The target is a TonB family protein from Saprospiraceae.

Target sequence: MKQIFALFFLISSLGLSQVHAQEGEEPRFPGCEDALDYDCADMKMLQFLFSNLKHPQAAKDANVQGTVVASFTVKADGSISAPSVKEGLGHGCDEEVIRLINLMPKWIPGTDPEGNPIDMEWEIDVKFKN

Starting nanobody (VHH), numbered sequentially along the chain: QVQLVETGGGLVQPGGSLRLSCTASGFTGRRHVMNWVRQAPGKGLEWLSSISLRGRTTLYADSVKGRFTISRDNAKNTLYLQMNSLQPDDTAVYFCAKTNRNFGHLIMDYWGQGTQVTVSS

A model of the two together, with the target as the first chain:
């Protein structure tokens, strides 16, 4: 969805042009030597999430398990903002996912086809299993 | 129907080795990052290792780096975890999982049932 959104944004910026613009880049979690290696970025993000995840005791006590789905904005400057739970579990799980998002380092921002950084929405899921 | 099936678990003595396999059906693993994750008794999920689509990039948790090796054979839709120098705290259920990247969305959307690894004397 974000690539389609970014593509439409860049087409509109050309005014009179009928040219199909190339897609810009998606946001990427930092830490990879090749900033365009999306597999590496995804792996670094998974490593970050799992290494910092704290399974809430309230969820363990209530035998609550499942997946929290959350969104956030990767800003043009790489900062993370506007975390929001889309599908929650309660029992502290939702708050834990928000904490993880707020703990993230700056990302490499997404771009339009001309390479200009733009804000993009991102979504993650976090599984809680007892 | 998409399925991931882990095999190769069992009982092993400290210092021993096991090789886990994860066979995918209903899709090809070659289009996605594949992962090994474990859950020790009474604990949450612990990510262990990931391997990129073409197998060129691997990443390991510090707790297993140097002892475990992830690999994949995309022609057989199979993911492997070679586990060496096993210790009692490696006792866990081991899961393989597929990561799905879909435009602004990263999900571990399919998980196997898990295979038990028990390390004890």
């Amino acid at each position: 969805m974000k690539q389609i959104f970014a593509l439409f944004f860049l087409i509109s910026s050309l005014g009179l042009s009928q040219v199909h613009a190339q897609e810009g880049e998606e946001p990427r979690f930092p830490g990879c030597e090749d900033a365009l290696d999306y597999d590496c970025a995804d792996m670094k993000m998974l490593q970050f999430l799992f290494s910092n995840l704290k399974h809430p005791q309230a969820a363990k006590d209530a035998n609550v398990q499942g997946t929290v789905v959350a969104s956030f904005t990767v800003k043009a400057d790489g900062s993370i903002s506007a975390p929001s739970v889309k599908e929650g579990l309660g029992h502290g799980c939702d708050e834990e996912v928000i904490r993880l998002i707020n703990l993230m380092p700056k990302w490499i921002p997404g771009t339009d086809p001309e390479g200009n950084p733009i804000d993009m929405e991102w979504e993650i899921d976090v599984k809680f299993k007892n | 129907q998409v399925q991931l099936v882990e095999t190769g678990g069992g009982l092993v003595q400290p210092g021993g080795s096991l090789r886990l396999s994860c066979t995918a059906s209903g899709f090809t693993g070659r289009r996605h990052v594949m992962n090994w994750v474990r859950q020790a008794p009474g604990k949450g999920l612990e990510w262990l290792s990931s391997i990129s689509l073409r197998g060129r990039t691997t990443l390991y948790a510090d707790s297993v780096k140097g002892r475990f090796t992830i690999s994949r054979d995309n022609a057989k839709n199979t993911l492997y975890l070679q586990m060496n120098s096993l210790q009692p705290d490696d006792t866990a259920v081991y899961f393989c999982a597929k990561t799905n990247r879909n435009f602004g969305h990263l999900i571990m959307d399919y998980w196997g049932q898990g295979t038990q690894v028990t390390v004890s004397s």

All structures and mutational effects described here come from computation, and none has been measured in the laboratory.

## Variant 1: F103R

F103R, in CDR3 of the starting nanobody, is predicted to strengthen binding. Phe103 only grazes the target's Glu26, and Arg103 makes no consistent contact in this model, so direct contacts do not explain the gain. A positive charge may simply suit the acidic surroundings better than an aromatic ring. This variant becomes the parent, the design on which further mutations are made.

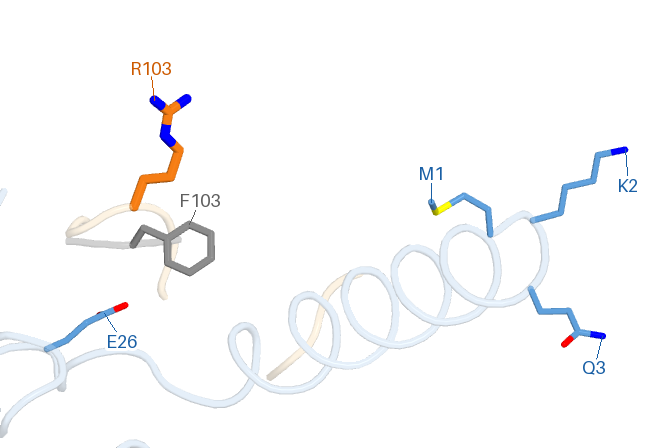
F103R with target residues Met1, Lys2, Gln3 and Glu26, showing the old side chain in gray, the new one in orange and the target in blue. Throughout, dashed lines are the polar contacts of just the one model drawn; a bond that most other predictions lack is treated as absent in the text.

## Variant 2: N102T

At the neighboring CDR3 position, N102T is predicted to improve binding. Asn102 has no stable partner, and Thr102 only brushes the target's Glu26. Nearby, the backbone of binder Gly104 gains a hydrogen bond to Glu26, while binder Thr99 and His105 lose their packing against target Leu46 and Asp125, respectively. The β-branched threonine may act indirectly by adjusting the loop's shape. N102T joins F103R in the parent.

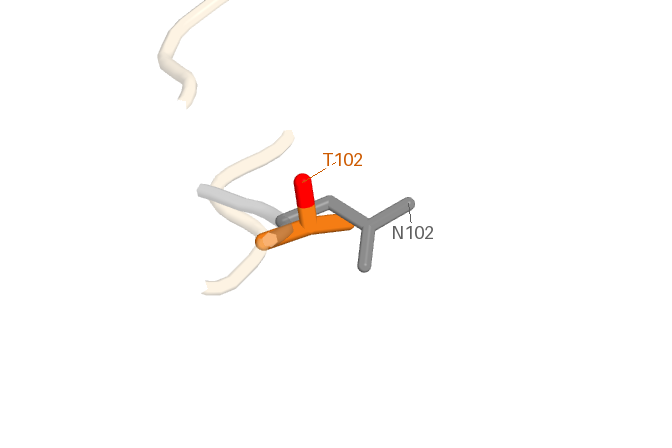
N102T, with no target residue near enough to be drawn.

## Variant 3: R103Y

The CDR3 mutation R103Y is predicted to weaken binding sharply. In the current parent, Arg103 forms a salt bridge with target Glu26 and a hydrogen bond to the backbone of target Gly24. Tyrosine still lies against Glu26 but makes neither polar interaction, and the bond from binder Gly104 to Glu26 also disappears. Packing alone appears to be a poor substitute for charge here, and Arg103 stays.

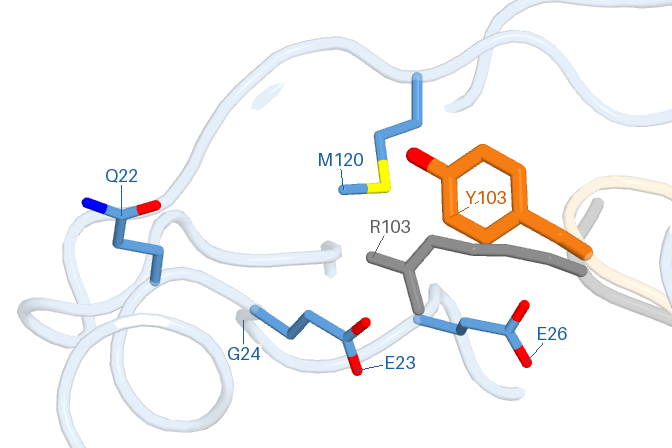
R103Y beside target Gln22, Glu23, Gly24, Glu26 and Met120.

## Variant 4: G104K

Adding a side chain in CDR3 with G104K is predicted to impair binding. Gly104 uses its backbone to hydrogen-bond with target Glu26 and with the main chain of target Glu123. Lysine keeps the Glu123 bond, adds a salt bridge to target Glu23 and rests against target Met120 and Trp122, but loses the Glu26 bond. The new contacts apparently cannot make up for a backbone arrangement that glycine allows, so the parent is unchanged.

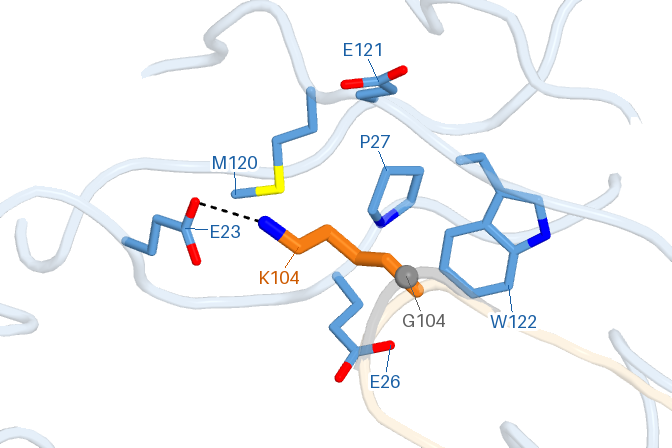
G104K among target Glu23, Glu26, Pro27, Met120, Glu121 and Trp122.

## Variant 5: S50V

S50V, in CDR2, leaves predicted binding about the same. Serine and valine both sit against the target's Met43. Around them, binder Ser52 shifts from target Asp39 to Met43, binder Leu53 and Leu59 gain packing, and binder Met108 loses contact with target Leu46. These small rearrangements may cancel out, and the parent keeps Ser50.

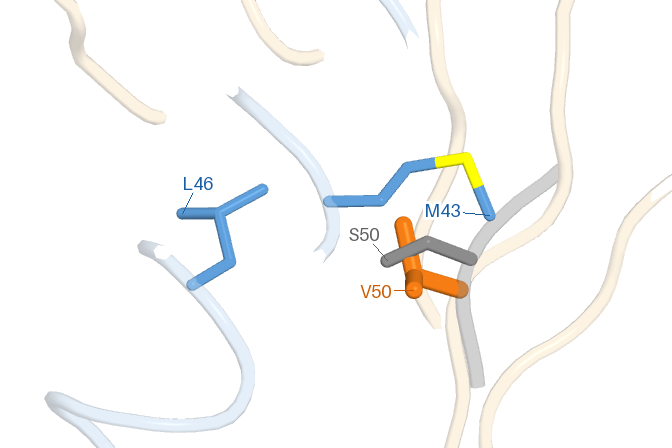
S50V with target Met43 and Leu46.

## Variant 6: G104I

Back in CDR3, G104I is predicted to weaken binding. Like lysine, isoleucine preserves the main-chain bond to target Glu123 and gives up the one to target Glu26. Binder Arg103 also loses its salt bridge to Glu26, and binder His105 its hydrogen bond to target Asp125. Two very different side chains break the same backbone bond, which suggests that the loop needs glycine's small size or conformational freedom. Gly104 is retained.

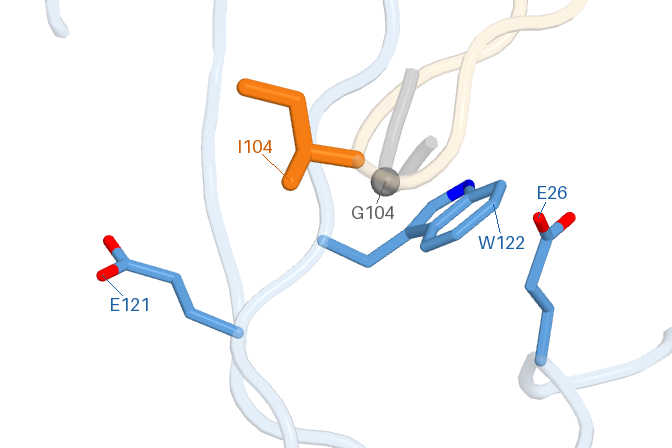
G104I near target Glu26, Glu121 and Trp122.

## Variant 7: S52R

Placing arginine in CDR2 with S52R is predicted to impair binding severely. Ser52 lies against the target's Asp39. Arg52 maintains that contact and adds a salt bridge to target Asp37, so the contacts do not account for the loss. One possibility is that fitting a long, charged side chain into a serine's space costs more than the ion pair returns. The mutation is dropped.

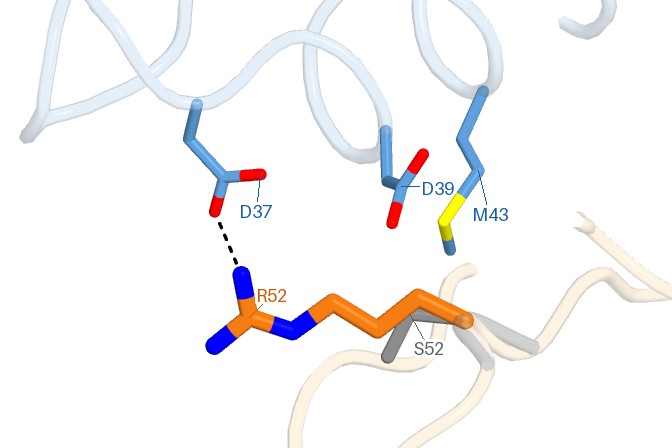
S52R with target Asp37, Asp39 and Met43.

## Variant 8: T99V

T99V, near the base of CDR3, is predicted to weaken binding. Valine packs against target Leu46, which the parent's threonine hardly reaches. Binder Leu106 gains a main-chain hydrogen bond with target Asp125, while binder Leu45 loses contact with target Lys127. These changes offer no clear explanation. Because the two side chains are similar in shape, the threonine hydroxyl may matter within the nanobody itself. Thr99 remains.

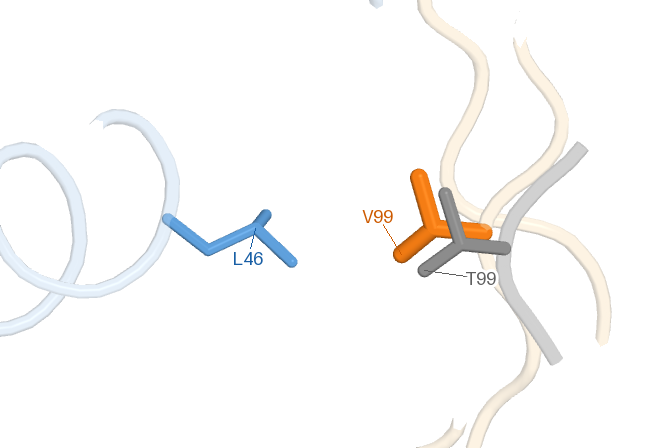
T99V next to target Leu46.

## Variant 9: R103D

Reversing a CDR3 charge with R103D is predicted to weaken binding greatly. Aspartate loses arginine's interactions with target Gly24 and Glu26 and finds no lasting replacement. The hydrogen bonds from binder Gly104 to Glu26 and from binder His105 to target Asp125 go too. Repulsion from the nearby glutamates is plausible, and arginine's advantage over phenylalanine, tyrosine and aspartate points to a preference for positive charge. The parent keeps Arg103.

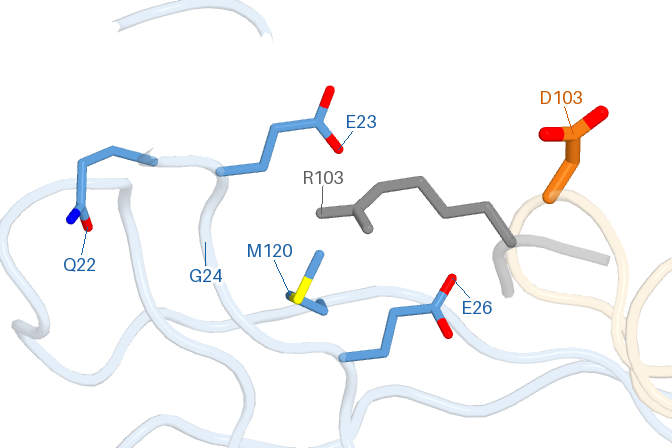
R103D beside target Gln22, Glu23, Gly24, Glu26 and Met120.

## Variant 10: R101F

Also in CDR3, R101F is predicted to impair binding severely. Arg101 forms salt bridges with the target's Glu26 and Asp42 while lying against its Tyr38 and Trp122. The variant cannot be placed reliably on the target, so the contacts of Phe101 are unknown. A phenyl ring cannot pair with either carboxylate, which is a likely reason for the result. The mutation is not carried forward.

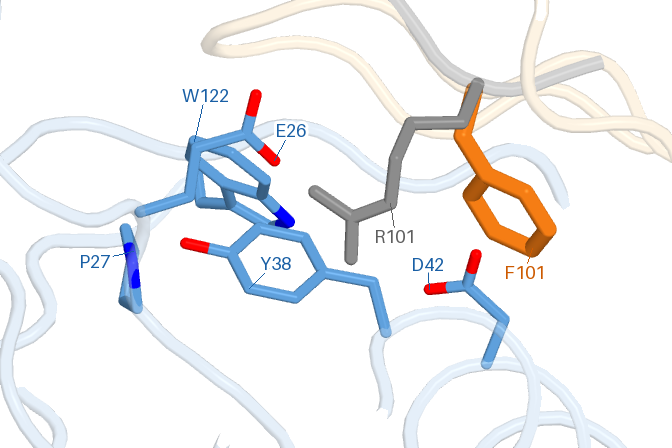
R101F with target Glu26, Pro27, Tyr38, Asp42 and Trp122.

## Variant 11: M108Y

M108Y, toward the end of CDR3, is predicted to weaken binding. Both side chains contact Leu46 and Phe50 on a target helix. With tyrosine, binder Leu45 and Thr99 gain packing on that patch, but binder Ile107 loses its contact with target Asp125. Flexible methionine may fit this hydrophobic surface with less disturbance than a rigid ring carrying a hydroxyl. Met108 stays.

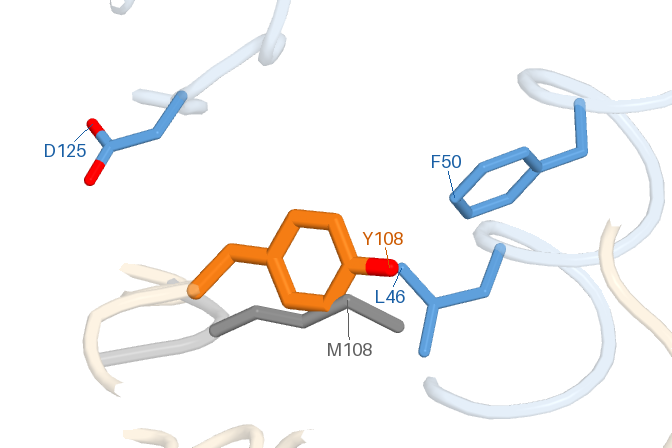
M108Y with target Leu46, Phe50 and Asp125.

## Variant 12: R101V

Shortening a CDR3 side chain with R101V is predicted to impair binding greatly. Valine makes only marginal contact with target Asp42 and loses arginine's salt bridges and aromatic neighbors. Binder Arg103 and Gly104 also let go of target Glu26. Binder Arg31 now pairs with Glu26 and Asp42, but this does not rescue the variant. Together with R101F, the result suggests that the charge needs to come from position 101, where it may also organize the loop. Arg101 is retained.

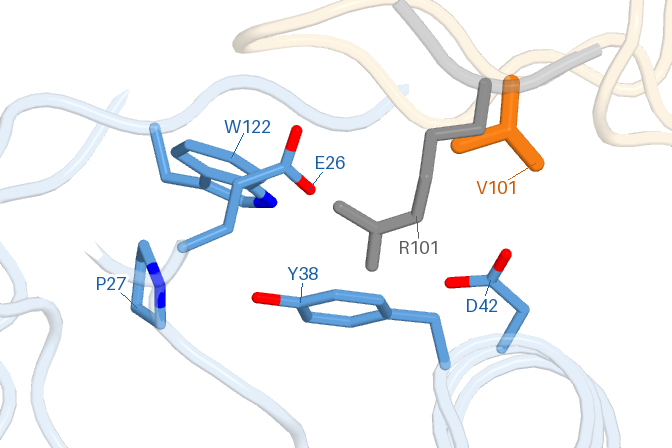
R101V with target Glu26, Pro27, Tyr38, Asp42 and Trp122.

## Variant 13: T102Y

With T102Y in CDR3, predicted binding is essentially unchanged. Threonine skims target Glu26, and the much larger tyrosine only skims Glu26 and target Trp122. This side chain seems to lie at the edge of the interface, where extra bulk is tolerated but adds little. The parent keeps Thr102.

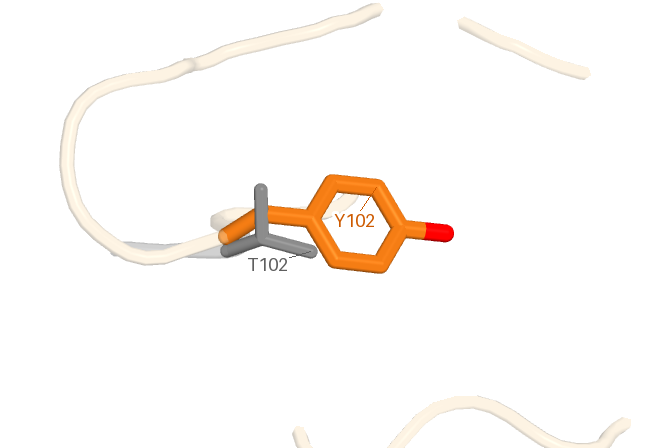
T102Y, with no target residue close enough to appear.

## Variant 14: N35M

The CDR1 mutation N35M has little effect on predicted binding. Asn35 scarcely reaches target Leu46, whereas methionine packs against both Leu46 and target Phe50. Binder Leu45 and Trp111 also gain contact with Phe50, but binder Gln39 and Leu45 lose packing against target Lys129 and Lys127, respectively. Better coverage of the helix may be offset by looser contact near the target's C-terminus, and Asn35 remains.

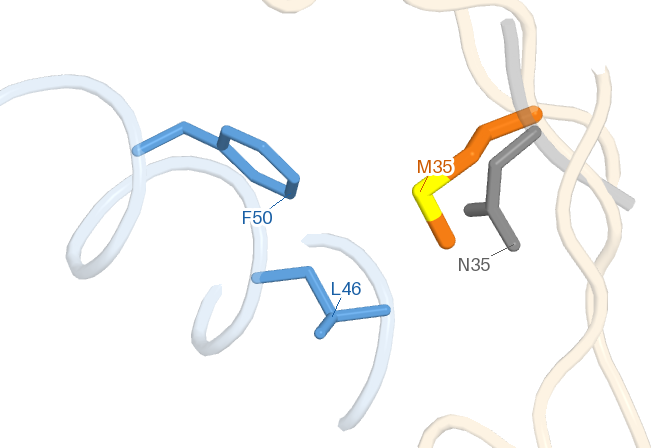
N35M beside target Leu46 and Phe50.

## Variant 15: L53A

Trimming a CDR2 side chain with L53A is predicted to strengthen binding. Leucine and alanine make the same backbone hydrogen bond to target Asp39, so the contacts leave the gain unexplained. Alanine may preserve the useful bond while shedding hydrophobic bulk that has no steady partner on this acidic surface. The mutation is kept.

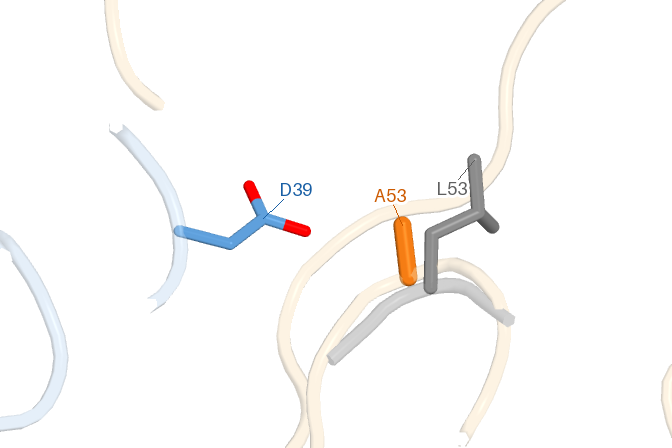
L53A next to target Asp39.

## What the predictions favor

The best design of the series combines L53A, N102T and F103R, and is predicted to bind much more strongly than the starting nanobody.

Its sequence: QVQLVETGGGLVQPGGSLRLSCTASGFTGRRHVMNWVRQAPGKGLEWLSSISARGRTTLYADSVKGRFTISRDNAKNTLYLQMNSLQPDDTAVYFCAKTNRTRGHLIMDYWGQGTQVTVSS

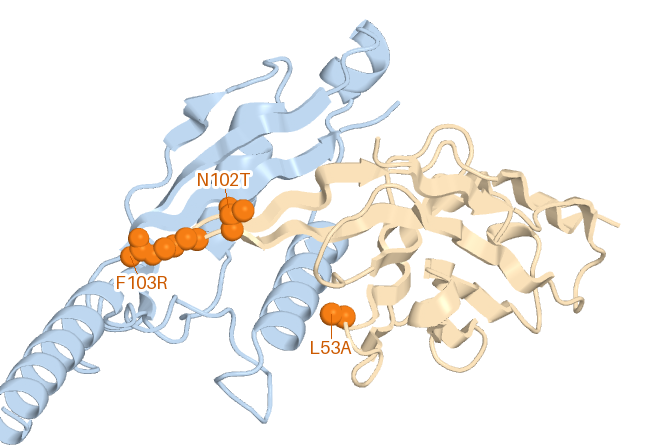
The whole final complex, with the target in pale blue, the binder in pale orange and the side chains changed by L53A, N102T and F103R as orange spheres.

The predictions favor a CDR3 that brings positive charge to the target's acidic residues. Binder Arg101 bridges target Glu26 and Asp42. Binder position 103 also prefers arginine, although its salt-bridge partner varies between models and is target Glu23 in the final one. Glycine suits binder position 104, where its backbone bonds to Glu26 and, along with that of binder Leu106, to the target strand at Glu123.

The target's helical face calls for hydrophobic partners. Binder Leu106, Met108 and Trp47 together cover target Met45, Leu46 and Phe50, with methionine preferred to tyrosine at 108. Binder framework residues Gln39, Leu45, Phe95 and Trp111 meet target Lys127 and Lys129, though no variant mutates them. Near target Asp39, small side chains are favored at binder positions 52 and 53. In CDR3, threonine does better than valine at 99 and better than asparagine at 102, where tyrosine is also tolerated.

The models argue against replacing Arg101 or Arg103, adding a large side chain at 104, or putting arginine at 52. Extra hydrophobicity at binder positions 35 and 50 brings no clear benefit. A new salt bridge or packing contact is not enough by itself to improve predicted binding, particularly when the existing hydrogen bonds around target Glu26 are lost.